A tyrosine flanked by lysines and an arginine marked the site on ribose 5-phosphate isomerase B, a largely helical surface against which a series of antibody Fv variants was ranked.

The target sequence was: MRVILASDHAGLRLKEKIKKYLARKKIEYEDLGTNSFKSVDYPDYALKVAEKVAKNNNTRGILVCGTGTGMTIAANKVKGIRAVAAYDAYSAKMSRIDNDTNVLGLRGRFFPLEKIKKIINVWLDTPFSGEKRHKWRIKKIRDYEMKR

The starting Fv was: VH: EVQLVESGGGLVQPGGSLRLSCAASGFDFIYDDMNWVRQAPGKGLEWVGEIDGRVKSSTTHYAESVKGRFTISRDDSKNSLYLQMNSLKTEDTAVYYCARLDDFVDSEYGSGDGLDPWGQGTTVTVSS VL: DIVMTQTPLSLSVTPGQPASISCKSSQSLLFNDGSYWLNWVLQKPGQSPQRLIYEGSNRASGVPDRFSGSGSGTDFTLKISRVEAEDVGVYYCMQLLTYVTFGQGTKLEIK

Backbone model:
Amino acid sequence: MRVILASDHAGLRLKEKIKKYLARKKIEYEDLGTNSFKSVDYPDYALKVAEKVAKNNNTRGILVCGTGTGMTIAANKVKGIRAVAAYDAYSAKMSRIDNDTNVLGLRGRFFPLEKIKKIINVWLDTPFSGEKRHKWRIKKIRDYEMKR
Amino acid sequence: EVQLVESGGGLVQPGGSLRLSCAASGFDFIYDDMNWVRQAPGKGLEWVGEIDGRVKSSTTHYAESVKGRFTISRDDSKNSLYLQMNSLKTEDTAVYYCARLDDFVDSEYGSGDGLDPWGQGTTVTVSS
Amino acid sequence: DIVMTQTPLSLSVTPGQPASISCKSSQSLLFNDGSYWLNWVLQKPGQSPQRLIYEGSNRASGVPDRFSGSGSGTDFTLKISRVEAEDVGVYYCMQLLTYVTFGQGTKLEIK
């Protein structure tokens, strides 16, 4: 499994801590920016990550901004992406089990680092259930994407 | 209150075997990398090996001095870490510590990387 | 394997005086955020080891501010501005870049 990372300027500090965490864990990652605190437009980075994840089933994306919401919205515009903004371990876990999420949005401001660590671990460790009802619902989403 | 407690040390003859245990509490043991470190009498600390957390498939790595003789394992359902020591030599005589790799750094909250906590240690004596 | 070399291996200090311990790694421990894959660990007499400094320069919780760490990619220093009797023990540097390797240890004694 390979992790594709990006943040806007508000998420930069947390993204760099996540990179050090992944490096220590020997988890392969690629950082697509941003690389400074200079203000940037979050869709530019979210879309780059989302497109790389959509092309490779063995990859996942992690996106960090102020609240986690904006980059998640942008990533979900890319066909084949199921992005979630997760704020606790239960939501992260169930997003994997039920919805086969492939991009994780994280809150980069005013959020406990211990919660971030748990969210990342659970999200990376939890497989999709593969249950027929969840596959069917995902198919409905994908059929809608294909019509647009 | 993160806590680690080693057990299973004792006296064993050269060529013998011994299994150490480390009971963990107060953290998500499943995802943390766990380490064994030993200290021979009057000597410095020597890293023995590491077992990765579950995201990395619990892969193991060993110091050259113990490869092929020692095996690290974990039982995540019991929050337990193990060290199986085979073909023991007198130079394996040491206090054995388990230690968690604390791996998410934030100086604002006092959290940091490194081995924290350490257990109290369990003594292994290999002699005839 | 990354080799960690400590100097001195033994240090005898008058109470209230400063102390300095050096550690050299065989390769750079620098991470791209400016931090280091380097810890300092203290083992007081009869006790388990305890983390003292992480990331090369950050004090662990409960560590007095008389302890400071500094360094570059391969050369690291632990300083104690004023040694106290409770500082007696063995100090180890330790790398975290590729698993774990300890330096030989520096025994600190009070004169």
């Amino acid at each position: 499994m390979r992790v594709i990372l990006a943040s806007d300027h508000a998420g930069l500090r947390l993204k760099e801590k996540i990179k050090k965490y992944l490096a220590r864990k020997k988890i392969e990652y690629e950082d697509l920016g941003t690389n400074s605190f200079k203000s940037v437009d979050y869709p530019d980075y979210a879309l780059k990550v989302a497109e790389k994840v959509a092309k490779n089933n063995n990859t996942r994306g992690i996106l960090v901004c102020g609240t986690g919401t904006g980059m998640t919205i942008a990533a979900n515009k890319v066909k084949g992406i199921r992005a979630v903004a997760a704020y606790d371990a239960y939501s992260a876990k169930m997003s994997r089990i039920d919805n086969d999420t492939n991009v994780l949005g994280l809150r980069g401001r005013f959020f406990p680092l211990e919660k971030i660590k748990k969210i990342i671990n659970v999200w990376l460790d939890t497989p999709f259930s593969g249950e027929k009802r969840h596959k069917w619902r995902i198919k409905k989403i994908r059929d809608y994407e294909m019509k647009r | 209150e993160v806590q680690l407690v080693e057990s299973g040390g004792g006296l064993v003859q050269p060529g013998g075997s011994l299994r150490l245990s480390c009971a963990a509490s107060g953290f998500d043991f499943i995802y943390d990398d766990m380490n064994w470190v030993r200290q021979a009498p009057g000597k410095g600390l020597e890293w023995v090996g590491e077992i990765d957390g579950r995201v990395k498939s619990s892969t193991t790595h060993y110091a050259e001095s113990v490869k092929g003789r020692f095996t690290i394992s974990r039982d995540d359902s019991k929050n337990s870490l193990y060290l199986q020591m085979n073909s023991l030599k007198t130079e394996d005589t040491a206090v054995y510590y388990c230690a968690r790799l604390d791996d998410f750094v934030d100086s604002e909250y006092g959290s940091g990387d490194g081995l924290d906590p350490w257990g109290q240690g369990t003594t292994v004596t290999v002699s005839s | 394997d990354i080799v960690m070399t400590q100097t001195p291996l033994s240090l005898s200090v008058t109470p209230g005086q400063p102390a300095s311990i050096s550690c050299k790694s065989s390769q750079s421990l620098l991470f791209n955020d400016g931090s280091y894959w380097l810890n300092w660990v203290l083992q007081k007499p009869g006790q388990s080891p305890q983390r003292l400094i992480y990331e090369g320069s950050n004090r662990a919780s409960g560590v007095p501010d008389r302890f400071s760490g500094s360094g570059s990619g391969t050369d690291f220093t632990l300083k104690i501005s004023r040694v106290e009797a409770e500082d007696v023990g063995v100090y180890y540097c330790m790398q975290l870049l590729t698993y774990v390797t300890f330096g030989q240890g520096t025994k600190l004694e009070i004169k």

All structures and binding outcomes were computational estimates, and none was measured. Numbering runs sequentially along each chain rather than by an antibody scheme. Binder residues are marked heavy or light, and unmarked residues are the target's.

That tyrosine, Y21, lay in a basic stretch with K17, K20, R24 and K25, beside a second stretch running from L113 to D125. Each candidate was made from the best design so far, the template, and compared with it.

After heavy D32N with light Y36F/Y99W, the Fv was predicted to hold the target far more loosely than the starting template. Heavy D32 had formed a salt bridge with K117, while the light tyrosines only grazed K20 and K26. Losing the charge may have mattered, but the changes came together and gave no reliable pose.

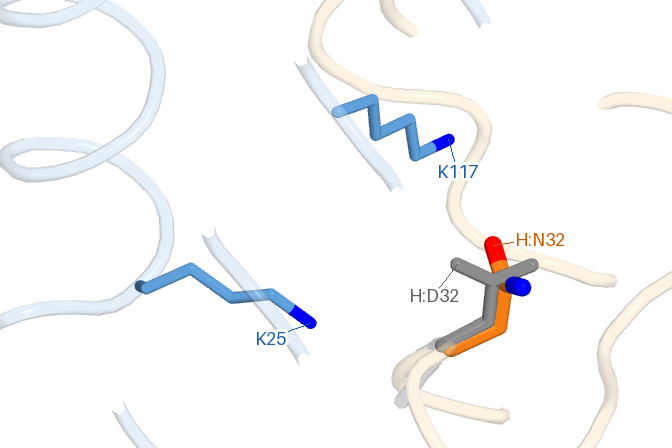
Heavy D32N is shown with the old side chain in gray, the new one in orange and target K25 and K117 in blue. Dashes in these pictures mark polar contacts in a single prediction; the text follows the consensus of the predictions, so the two can differ.

Heavy R54S made predicted binding worse. This CDR-H2 arginine had lain against D125 and paired with its charge. The candidate could not be placed with confidence, but serine was presumably too short, as well as uncharged, to do either job.

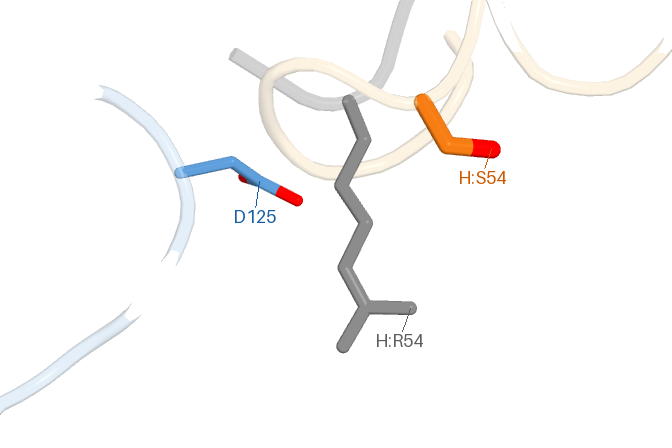
Heavy R54S is shown beside target D125.

Light W37E was computed to lower affinity sharply. The CDR-L1 tryptophan had covered K20, A23 and R24. An acid might seem suited to such basic neighbors, yet no dependable pose emerged. Lysine and arginine have long hydrocarbon stems, and a broad ring lying across them was probably worth more than another charge.

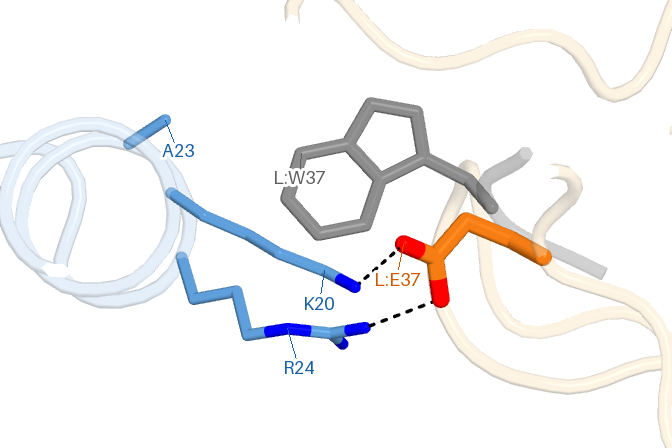
Light W37E is shown with target K20, A23 and R24.

With heavy D32G/D113L and light D33T, the modelled grip was much looser than the template's. The changes removed the acids pairing with K117 (heavy D32) and with K20 and R24 (heavy D113), plus one that skimmed E16 and K20 (light D33). Poorer charge complementarity was plausible, though the pose was uncertain and no single change could be blamed.

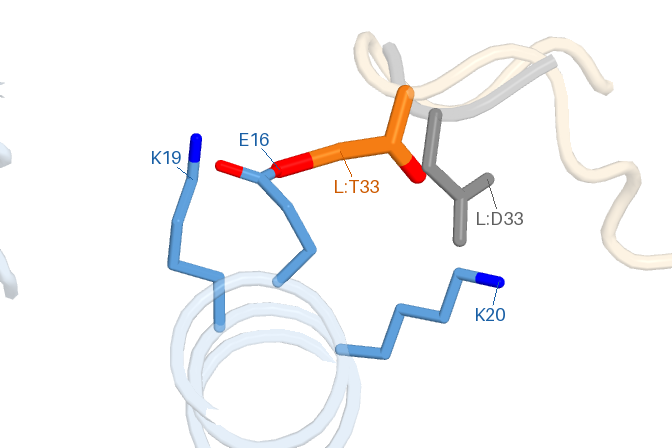
Light D33T is shown near target E16, K19 and K20.

Light F31G on its own made the Fv a far worse predicted binder. The phenylalanine had rested on K19, K20 and A23, sharing that helix with light W37. No convincing pose resulted; glycine presumably gave up the packing and may also have loosened CDR-L1.

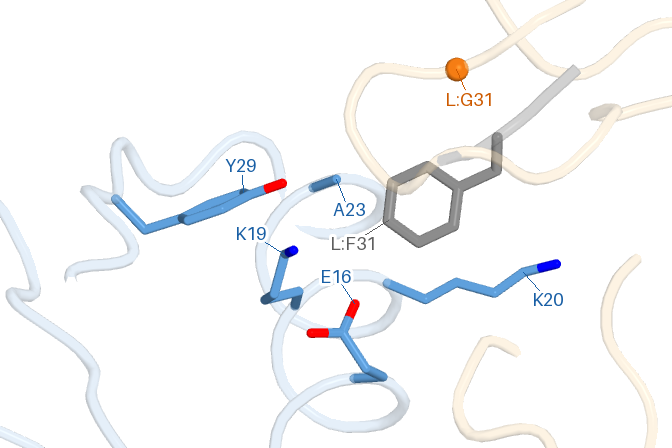
Light F31G is shown with target E16, K19, K20, A23 and Y29.

The candidate carrying heavy Y31E/D103M/D113E and light W37Y had much lower computed affinity and no settled pose. Heavy Y31 had packed against N121, V122 and D125 and hydrogen-bonded to D125, so glutamate there risked repulsion. Heavy D103 had paired with K25 and K117, which methionine cannot do. Heavy D113E kept its charge and light W37Y shrank a packing ring, but the effects could not be separated.

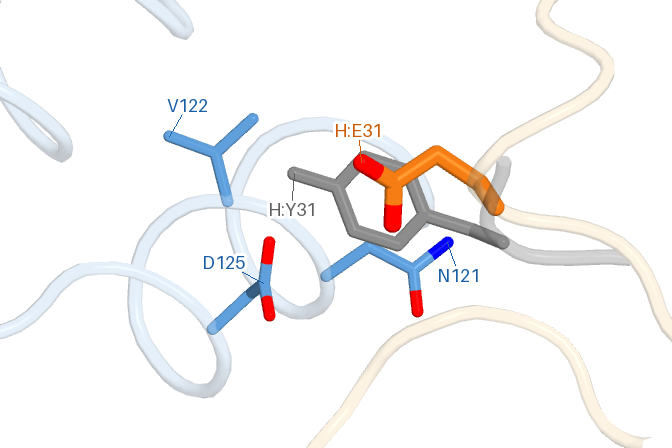
Heavy Y31E, laid onto the template's pose, is shown with target N121, V122 and D125.

After light L96V, the Fv was predicted to hold on more tightly, and this became the template. The CDR-L3 leucine had made no consistent contact, whereas valine packed against R24 and the position gained a backbone hydrogen bond to it. The smaller side chain may have let the loop settle closer. Elsewhere light D33 paired with K20 and heavy V105 met E114, while heavy D28 and heavy D32 lost their salt bridges to K118 and K117.

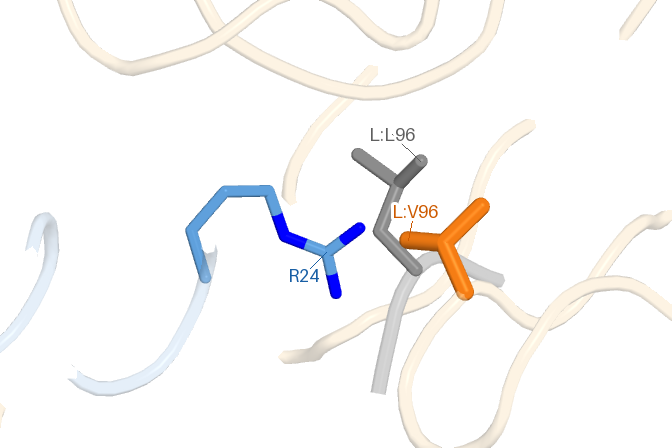
Light L96V is shown beside target R24.

Heavy D52F/L101E with light F31G/S35G made modelled binding far worse and left the pose unresolved. In the template, heavy D52 had only brushed K26, heavy L101 had leaned on R24, light F31 had covered K20 and A23, and light S35 had hydrogen-bonded to K20. Light F31G had already been costly alone and probably contributed again.

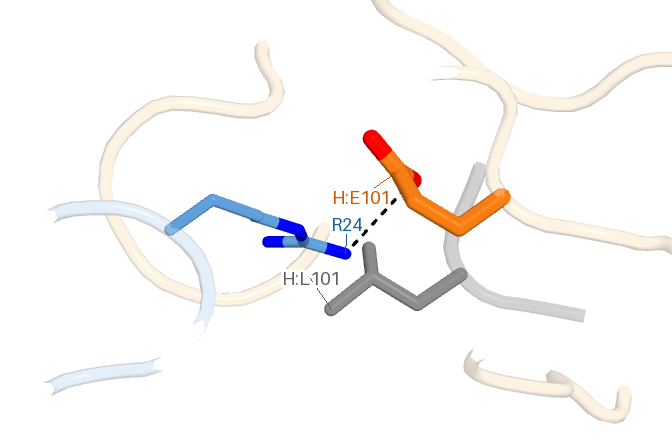
Heavy L101E is shown beside target R24.

Heavy F104Y/V105M with light E55G was predicted to enhance affinity, and all three changes were carried forward. Heavy F104 had by then been making only glancing contacts, and its replacement lay against K20. Heavy M105 reached K17, Y21, L113, I116 and K117, much of the patch that heavy F104 had occupied at the start. Filling it plausibly outweighed the lost salt bridge from light E55 to K20, although heavy D28 and heavy D32 also regained theirs.

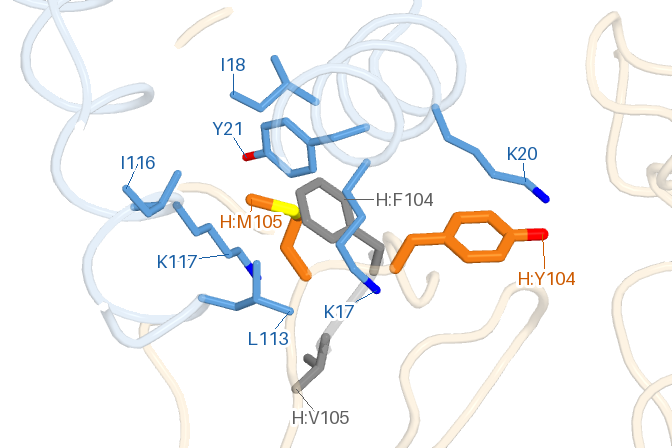
Heavy F104Y/V105M is shown among target K17, I18, K20, Y21, L113, I116 and K117.

After heavy Y104F/M105G/D113F and light L97K, the computed hold was tighter again, giving a new template with a shifted pose. Heavy G105 left the patch and heavy F104 took it over, contacting K17, I18, Y21, L113 and K117. Heavy F113 traded a salt bridge to R24 for packing across K20, Y21 and R24, while heavy E50 picked up the arginine's charge. Light K97 only skimmed R24 and K26. Broader aromatic cover around Y21 was a reasonable explanation, but no change was isolated.

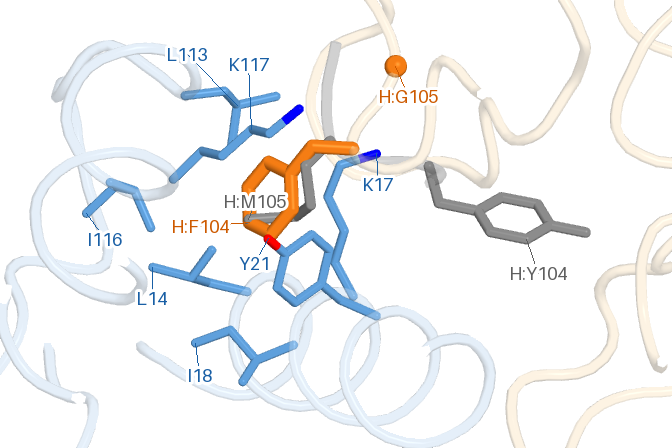
Heavy Y104F/M105G is shown among target L14, K17, I18, Y21, L113, I116 and K117.

Heavy Y31E/F113R made the expected binding far worse, with no trustworthy pose. Each change replaced a packed ring with a charge matching its surroundings: glutamate near D125, and arginine near K20 and R24. Lost packing and repulsion could have hurt at either position.

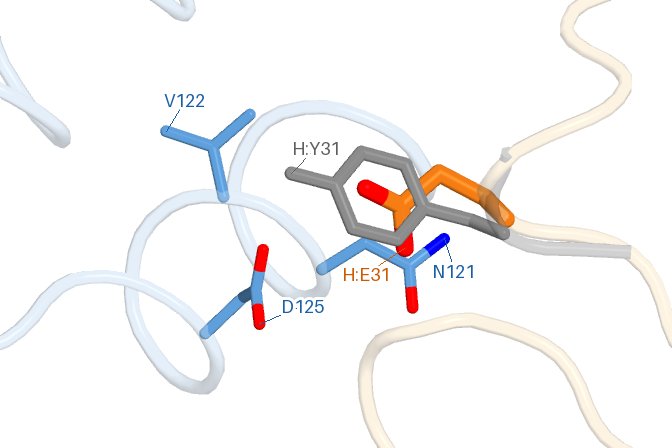
Heavy Y31E is overlaid on the template's pose beside target N121, V122 and D125.

Light N32E/W37Y came out as affinity-lowering in the prediction. Light N32 had scarcely reached Y29, whereas the glutamate hydrogen-bonded to it and paired with K19. Light Y37, however, kept only K20, giving up A23 and R24. The new polar contacts apparently failed to make up for the smaller ring's reduced reach.

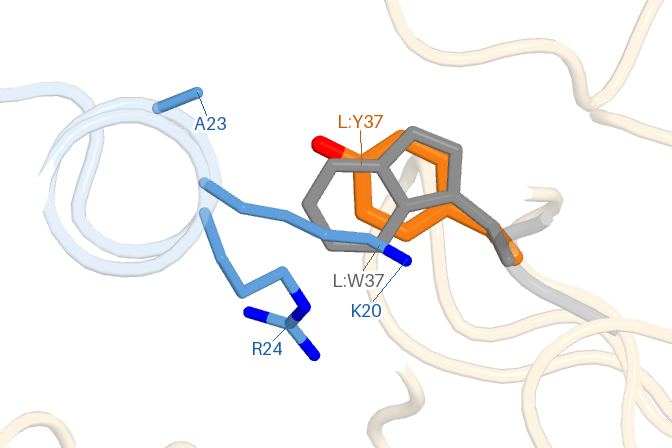
Light W37Y is shown with target K20, A23 and R24.

With heavy V55S/F104N, the Fv was expected to hold on far more loosely than the template. Heavy V55 had sat against N121 and L124, and heavy F104 had filled the patch around I18, Y21 and L113. Smaller polar residues probably left those nonpolar surfaces poorly covered, though there was no firm pose to confirm it.

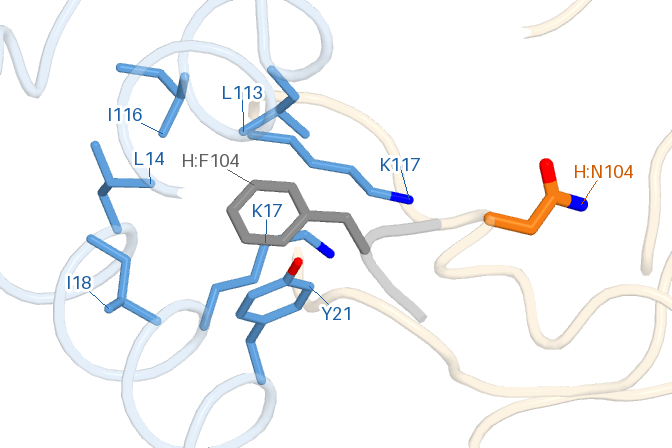
Heavy F104N, laid onto the template's pose, is shown with target residues including I18, Y21, L113 and I116.

Light S35D/T98K left predicted binding about the same, so the template stayed. Light D35 turned a hydrogen bond with K20 into a salt bridge with some packing, and light K98 lost a marginal touch on K26. Elsewhere light N32 hydrogen-bonded to E16, but heavy R100 came close to the like-charged K117. These gains and costs may have cancelled.

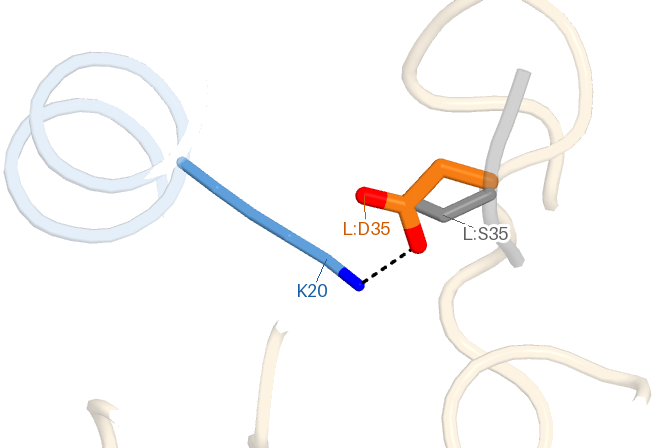
Light S35D is shown beside target K20.

Heavy Y109F with light F31N/V96Q/V100R was computed to reduce affinity greatly and could not be posed reliably. Heavy Y109 had lain against R13, and light V100 had hardly touched R24. The likelier liabilities were losing the light F31 ring over K19, K20 and A23, and disturbing light V96 with its backbone hydrogen bond to R24, since both positions had responded to single changes.

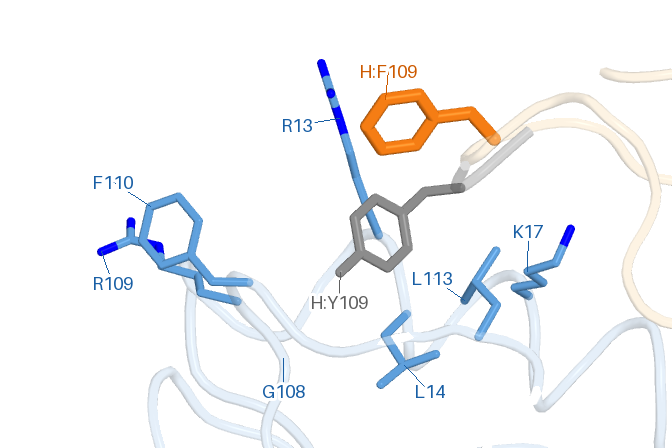
Heavy Y109F, laid onto the template's pose, is shown with target residues including R13, L14, K17 and F110.

After heavy L101E alone, the predicted hold was far looser. Glutamate kept the leucine's packing against R24 and even added a salt bridge to it, while light Y99 lost its backbone hydrogen bond to that arginine. The contacts did not explain so large a drop. One possibility was that stripping water from a carboxylate here cost more than the ion pair returned.

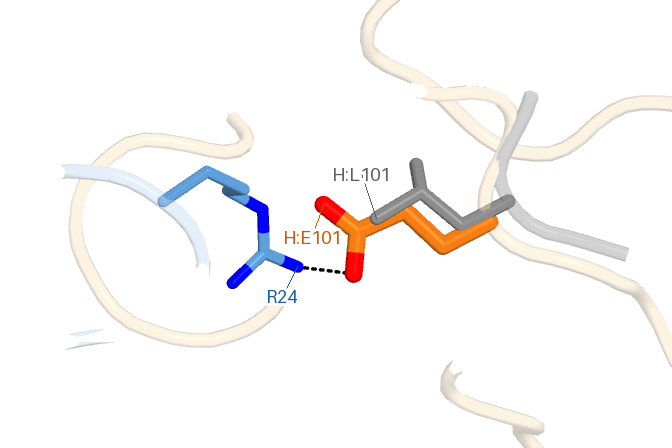
Heavy L101E is shown with target R24.

Heavy Y109S with light G55E made predicted binding better, and both changes were kept. The serine gave up the tyrosine's contact with R13, while the glutamate restored the starting salt bridge from CDR-L2 to K20. In CDR-H3, heavy G105 gained a backbone hydrogen bond to K17 and heavy D106 settled against L113. The restored charge, the adjusted loop or both could have been responsible.

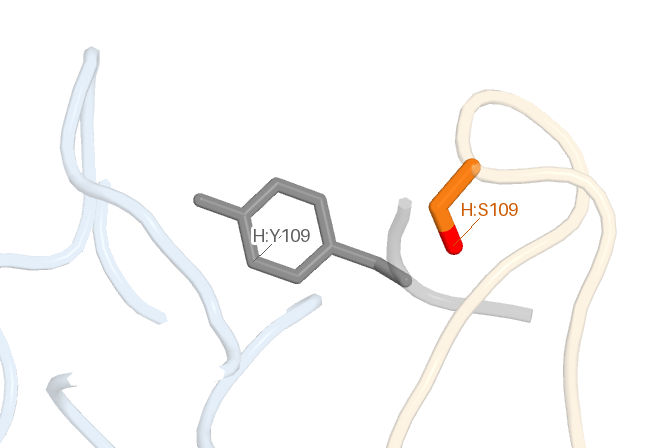
Heavy Y109S is shown with the old binder laid onto the new pose and no target residue near enough to draw.

That candidate was the best of the series, with a confidently modelled interface and far better predicted binding than the start. It differed from the starting Fv by heavy V105G/Y109S/D113F and light L96V/L97K.

Its sequence was: VH: EVQLVESGGGLVQPGGSLRLSCAASGFDFIYDDMNWVRQAPGKGLEWVGEIDGRVKSSTTHYAESVKGRFTISRDDSKNSLYLQMNSLKTEDTAVYYCARLDDFGDSESGSGFGLDPWGQGTTVTVSS VL: DIVMTQTPLSLSVTPGQPASISCKSSQSLLFNDGSYWLNWVLQKPGQSPQRLIYEGSNRASGVPDRFSGSGSGTDFTLKISRVEAEDVGVYYCMQVKTYVTFGQGTKLEIK

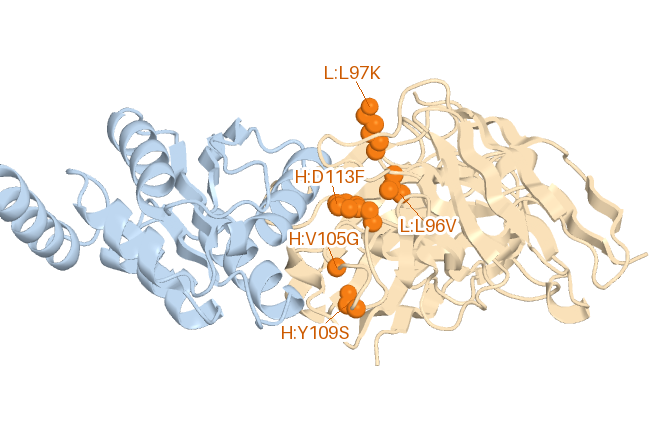
The whole final complex is shown with the target pale blue, the binder pale orange and the side chains that differ from the start as orange spheres.

For all the positive charge on this target, the predictions favored broad nonpolar cover. They preferred a large hydrophobic residue from CDR-H3 in the patch formed by Y21, L113 and their neighbors, supplied by heavy F104 or, in one template, heavy M105. Along the helix from K19 to R24 they favored the rings of light F31 and light W37, joined in the best design by heavy F113. Beside R24, single changes supported leucine over glutamate at heavy 101 and valine over leucine at light 96. At the D125 edge they favored arginine at heavy 54 and, on evidence from combined changes only, tyrosine at heavy 31.

Around that packing, the favored design set acids against the basic side chains: heavy D32 and heavy D103 at K117, heavy D33 at R24 and K25, heavy E50 at R24, and light E55 at K20. The predictions argued against shrinking the central rings or making them polar without another residue taking their place, and against adding an acid merely because a lysine or arginine was near. Candidates that gained a salt bridge fared better, the same or far worse, apparently depending on where the charge sat and what was given up with it.